Side-chain choices in a minibinder against a DNA repair methyltransferase

How can a small helical protein grip a surface where greasy side chains lie among positive charges and exposed loop backbone? That is the problem at this site on methylated-DNA--[protein]-cysteine S-methyltransferase from Alphaproteobacteria, approached here with a 63-residue minibinder. All structures and binding effects below come from calculation, and only experiments could confirm them.

Target sequence: MEKRDTIIFETVLGNIKVFSIKEVIVLIKFTNKKIINSNSEILNKSKHQIKEYLSGNRNAFNIDIKLDGTKFQKRVWKQLSLIPYGKTISYLALSNILRTSPRAIGNACAKNSLLIIIPCHRVISVKGKLTGFSAIGGIKTKEKLLQIEATKI

Starting binder: MSEAERLVRMIERAAREHPYDWQVTVEALARLAEISRREGLPESARRMLRRNPSVLRAFRGLQ

Co-folded model of the target and the binder:
Amino acid sequence: MEKRDTIIFETVLGNIKVFSIKEVIVLIKFTNKKIINSNSEILNKSKHQIKEYLSGNRNAFNIDIKLDGTKFQKRVWKQLSLIPYGKTISYLALSNILRTSPRAIGNACAKNSLLIIIPCHRVISVKGKLTGFSAIGGIKTKEKLLQIEATKI
Amino acid sequence: MSEAERLVRMIERAAREHPYDWQVTVEALARLAEISRREGLPESARRMLRRNPSVLRAFRGLQ
């Protein structure tokens, strides 16, 4: 029997849902759904670390995750995970490294199921413009995440 | 000066001049990973990687 747990908690950026299977985190997203508390140790650890990150008091995560996607999506998400806190790269530059197109990078970023922890917000246009972001609030949420990272390093 | 040593200098300069930009660093690391697979790295490159954990992690992800 596969253990599945959910937490939904309030943050300054809105409500965040975290979902686990067998004590491994498989989904993090913004949601309009109501608060759900949990006794799960990994979900409460995730909540704590995400809140610390959003307050500018954490620059790295120590959370067991599992990526679920195509082989290409996983290649993209793994490269995103290597972009350091407080740094950005363009869609074009990342596409050259992965030998694909900027559109393909954007599509993979839009399908990111582990928001914040897989830092798709660190990918920006060549001119530094913020484009594309799948979270509630869109570009404004991406901007706030980047501002958080700029203030505490 | 070897290509690897030039790439080390590029990474160090990028960190000083463009602290929020990852592009030059990751492009230099990709080339450095190619050199490493072919012939290994000089001590200057290994030292730079040891001193910079996030850079080392990215380098390992490109090998």

1. What happens with Y20R+L62F? Binder loop residue Y20 hydrogen-bonds through its backbone to target T88, while L62, in helix 4, grazes target Q79 and I97. Predicted affinity falls sharply, and the starting sequence remains the working design. The variant has no reliable binding position, and this pair alone cannot show which replacement is responsible.

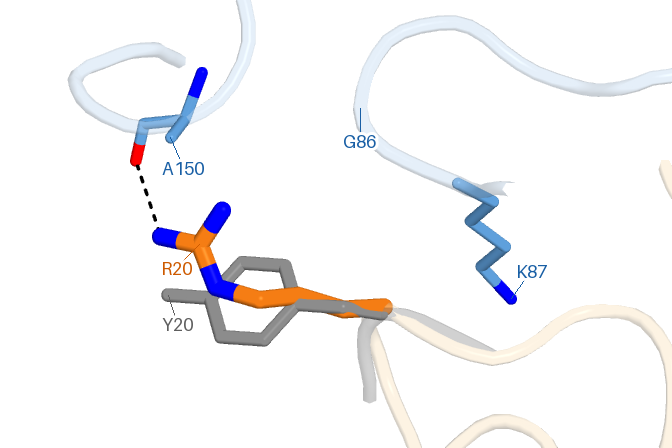
Y20R near target G86, K87 and A150, with the old side chain gray, the new one orange and target residues blue. Only one of the repeated predictions is pictured each time, with dashes for its possible hydrogen bonds; the text goes by what most predictions agree on, which may be fewer bonds.

2. What does S54E do in helix 4, where the binder's serine rests against target P84? The variant is predicted to bind better and becomes the working design. Glutamate keeps that contact and adds a salt bridge to target K87, so charge pairing probably explains the gain.

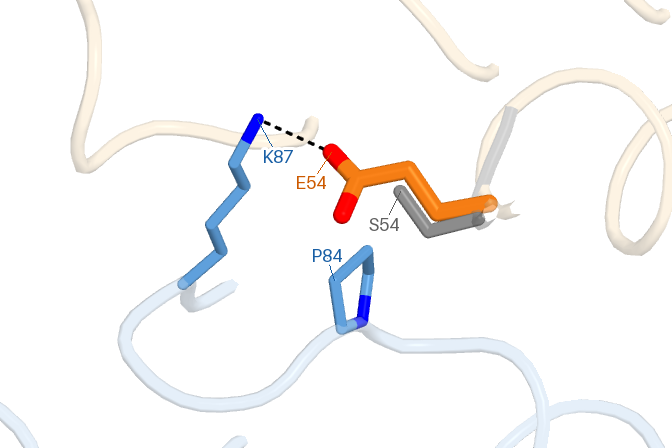
S54E beside target P84 and K87.

3. How does R57E fare, reversing the charge of a helix 4 residue that lies against target L82? The calculation disfavors it, so R57 stays. Glutamate still touches L82, and the contacts do not explain the loss.

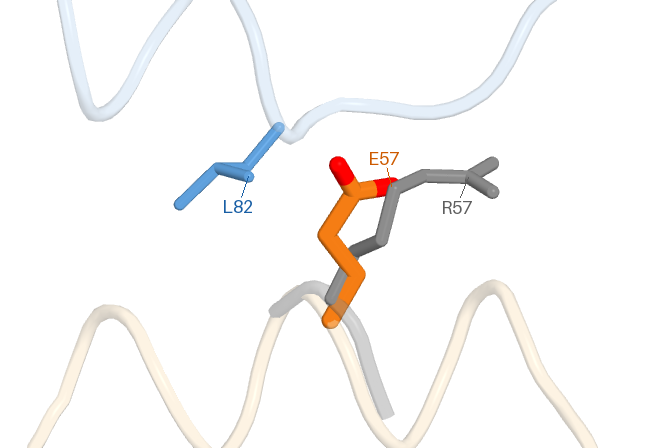
R57E next to target L82.

4. What follows from L62H, given that the binder's leucine only brushes target Q79 and I97? Predicted binding is much worse, and leucine is kept. No dependable complex emerges; histidine may be too polar for this position.

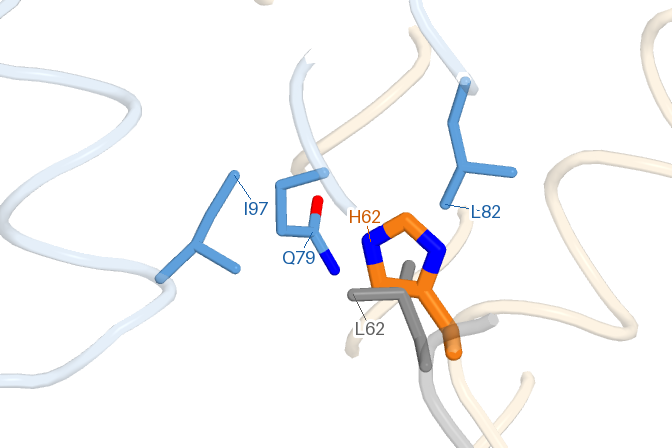
L62H with target Q79, L82 and I97.

5. What is the effect of W22M in helix 2? The binder's tryptophan nestles against target I83, P84, K87 and I89, and its backbone hydrogen-bonds to that of target T88. The replacement is strongly disfavored by the calculation and is dropped. The binder cannot be placed with confidence, perhaps because a thin, flexible methionine cannot cover the same surface as a broad ring.

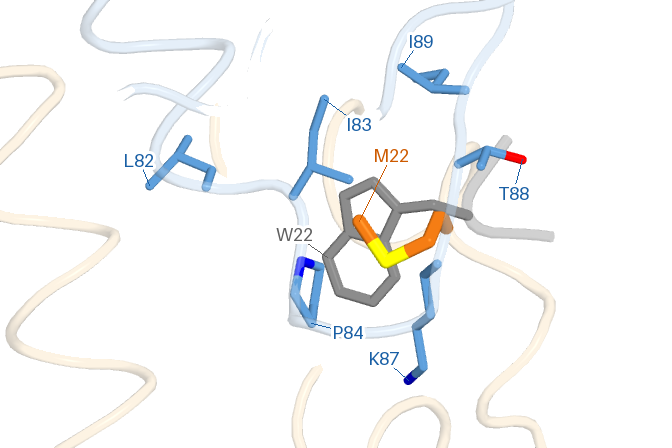
W22M among target I83, P84, K87, T88 and I89.

6. Does V26L matter, enlarging a helix 2 residue that touches target I89 and I97? Predicted affinity is essentially unchanged, and the working design keeps valine. Leucine meets the same isoleucines, so its extra carbon seems to add little.

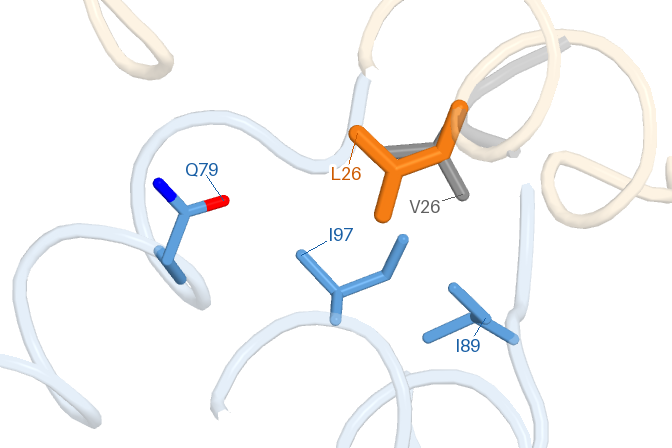
V26L near target Q79, I89 and I97.

7. What about W22R, which puts a charge where the binder's ring meets target I83, P84, K87 and I89? This variant is predicted to bind far worse and is set aside. Its placement is uncertain. Arginine has a flat tip, but pressing that charge against a largely nonpolar patch probably costs too much lost hydration.

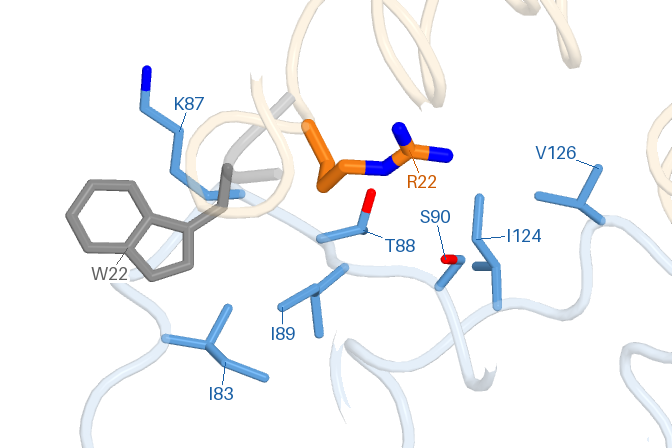
W22R with nearby target residues, including I83, K87, T88 and I89.

8. How does helix 4 take L62P, at the leucine that skims target Q79 and I97? Predicted affinity falls, so leucine remains. Proline touches target K78 and L82, while neighboring binder G61 loses its backbone hydrogen bond to target Q79. Proline's constrained backbone may distort the end of the helix.

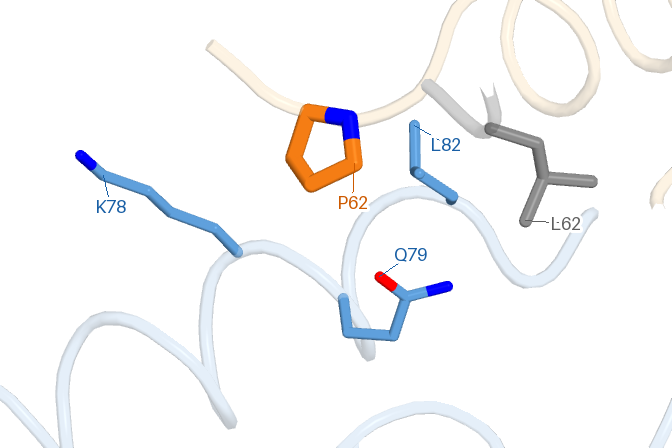
L62P near target K78, Q79 and L82, with the old binder superimposed on the new pose.

9. What comes of P19S+R57V? Binder loop residue P19 lightly touches target K87, and R57 leans on target L82. The calculation heavily disfavors the pair, and neither is kept. No trustworthy arrangement is found. Serine might loosen the loop and valine might weaken helix 4, but their effects cannot be separated.

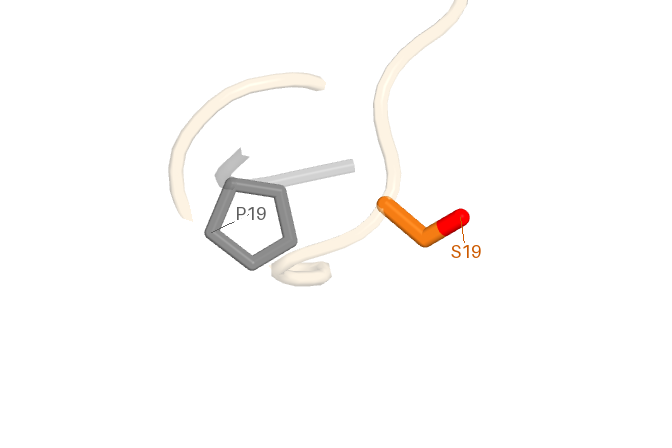
P19S overlaid on the earlier design's pose, with no target residue close enough to draw.

10. What does E54R change, where the binder's glutamate touches target P84 and pairs with target K87? Predicted affinity drops steeply, and E54 stays. Arginine keeps the P84 contact and hydrogen-bonds to the backbone of target L82, while binder W22, Q23 and A30 gain packing. However, the salt bridge disappears, as does the bond from binder G61 to target Q79. Those losses, with a positive charge near K87, plausibly outweigh the additions.

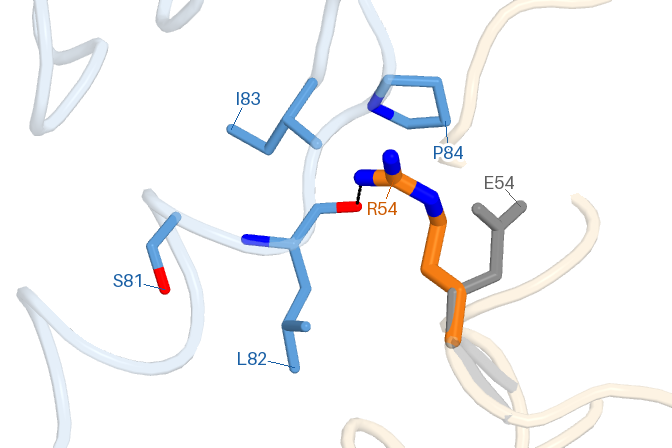
E54R beside target S81, L82, I83 and P84, with the old binder laid over the new pose.

11. What results from Q23S in helix 2, where glutamine hydrogen-bonds to target S90 and touches target A93? Predicted affinity rises greatly, making this the working design. Serine bonds to the backbone of S90. Further along the helix, binder E27 now touches A93 and hydrogen-bonds to target N96, and binder A30 meets target I97. The shorter side chain probably lets the helix settle more snugly.

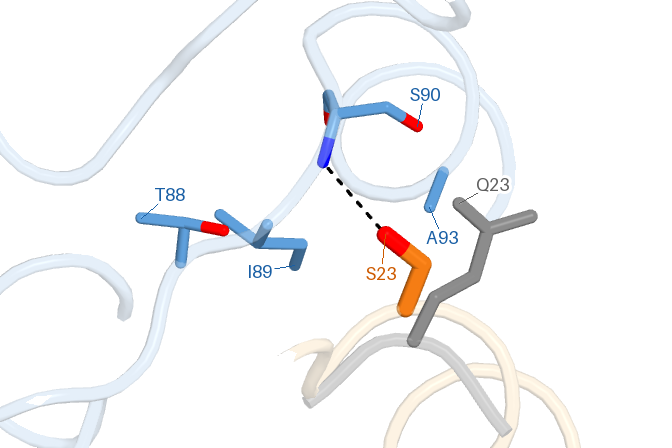
Q23S with target T88, I89, S90 and A93.

12. How does V26A+E54D turn out? At this stage binder V26 contacts target I89 and I97, and E54 touches target P84 without its earlier salt bridge. The calculation favors the pair, and both replacements join the working design. A26 only grazes the isoleucines, and D54 stays against P84. Binder E27 gains contact with I97, and binder L62 with target L82, while binder R57 loses its L82 packing and G61 its bond to target Q79. Shorter side chains may allow a different fit, though neither replacement can be credited alone.

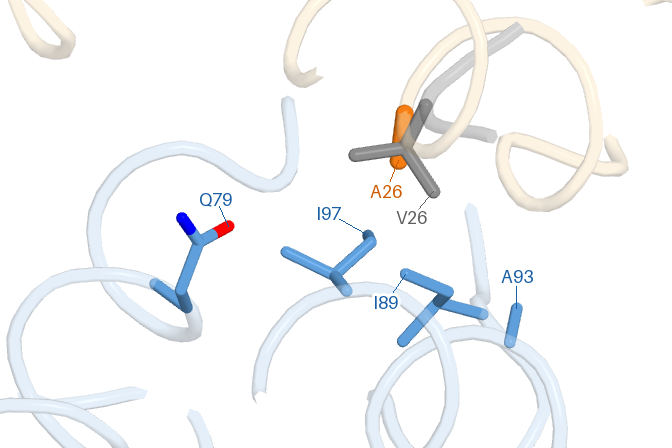
V26A among target Q79, I89, A93 and I97.

13. Can leucine stand in through W22L, where the binder's tryptophan now covers target I83, P84 and K87? The variant is predicted to bind much worse, so W22 is retained. No convincing bound structure appears, suggesting that hydrophobicity is insufficient without a wide, flat ring.

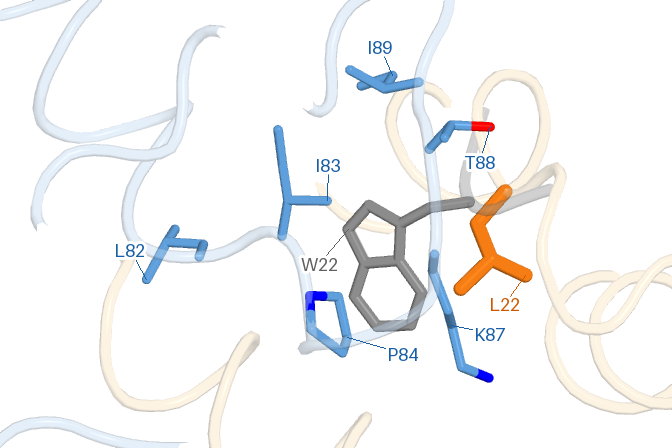
W22L superimposed on the earlier design's pose, near target I83, P84, K87 and I89.

14. What happens with D54K, at the binder aspartate resting on target P84? Predicted affinity declines, and aspartate stays. Lysine keeps the P84 contact, and binder E27 adds packing against target N96. Repulsion from target K87 is a likely cause, consistent with the result for arginine.

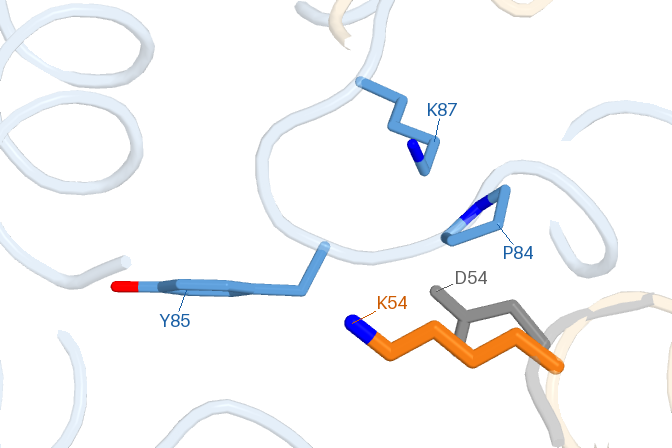
D54K beside target P84, Y85 and K87.

15. How does W22Y compare, exchanging the ring that lies on target I83, P84 and K87? It is disfavored by the calculation and is not adopted. Tyrosine preserves those contacts and the backbone bond to target T88. An aromatic ring thus seems to hold the arrangement, with the larger tryptophan probably filling the patch better.

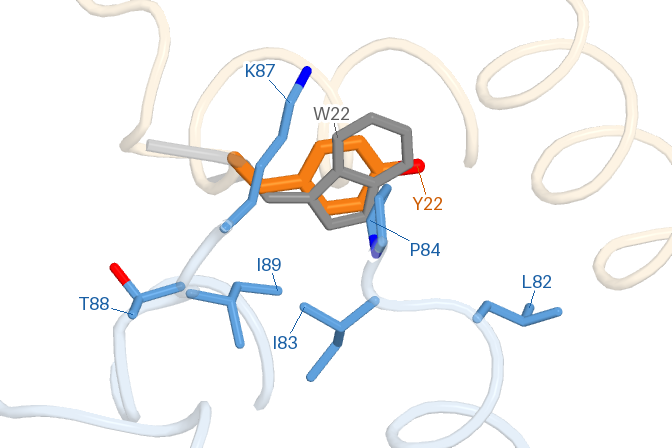
W22Y among target I83, P84, K87, T88 and I89.

16. What does E34K do to helix 2, where glutamate forms a salt bridge with target R99? Predicted binding holds about steady, and E34 is kept. Lysine makes no lasting target contact. The bridge may be worth little because water competes for both charges.

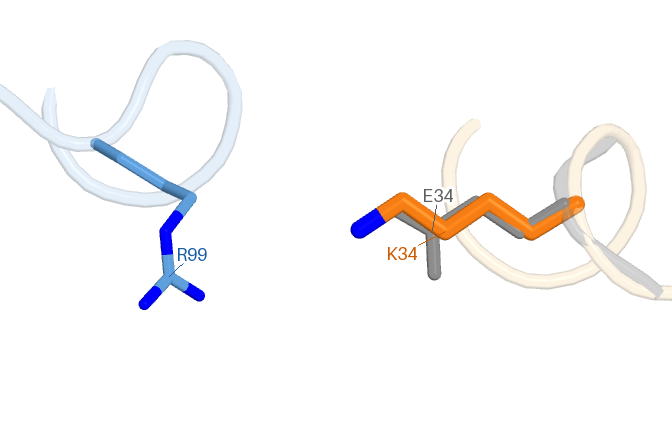
E34K near target R99.

17. What is the result of S23D, at the binder serine bonded to the backbone of target S90? Predicted affinity plunges, leaving the working design as it is. The complex no longer has a reliable geometry. Aspartate's carboxylate cannot donate a hydrogen bond as serine can, and its charge may be costly to bury.

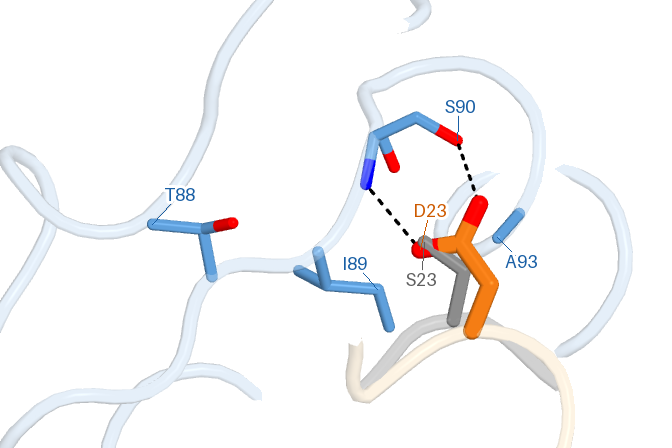
S23D with target T88, I89, S90 and A93.

18. How does L62F behave alone, now that the binder's leucine sits against target L82? The calculation shows no clear preference, so leucine stays. Phenylalanine also touches L82, and binder W22 gains contact with target I89, while binder P19 loses its backbone bond to target K87 and D54 leaves target P84. These shifts may cancel. The result casts suspicion on Y20R in variant 1, although the surrounding design has since changed.

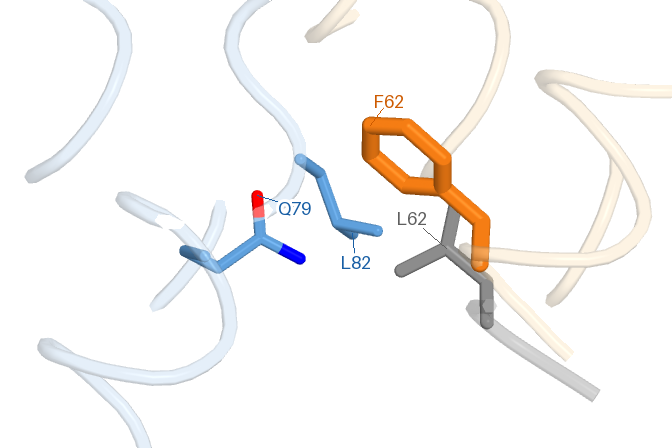
L62F next to target Q79 and L82.

The best design overall is variant 12, which carries Q23S+V26A+S54D relative to the start and is predicted to bind far better than that sequence.

Final binder: MSEAERLVRMIERAAREHPYDWSVTAEALARLAEISRREGLPESARRMLRRNPDVLRAFRGLQ

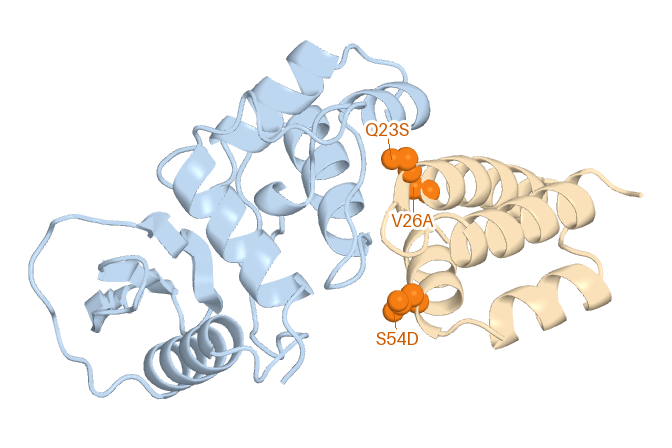
The final complex, with the target pale blue, the binder pale orange and side chains that differ from the start as orange spheres.

What, then, does this target want from a binder? The predictions favor tryptophan at binder position 22, lying across target I83, P84 and K87, with backbone hydrogen bonds from binder P19 to K87 and from Y20 and W22 to target T88. They favor a small, neutral serine at 23, bonded to target S90, with binder E27 and A30 meeting the target helix around A93, N96 and I97. Position 54 does best with an acidic side chain. Nonpolar residues of different sizes appear acceptable at 26 and 62, and the charge at 34 matters little. Arginine, which finally bonds to the backbone of target S81, is preferred to glutamate at 57. The calculations argue against nonaromatic residues at 22, aspartate at 23, positive charge at 54, and histidine or proline at 62.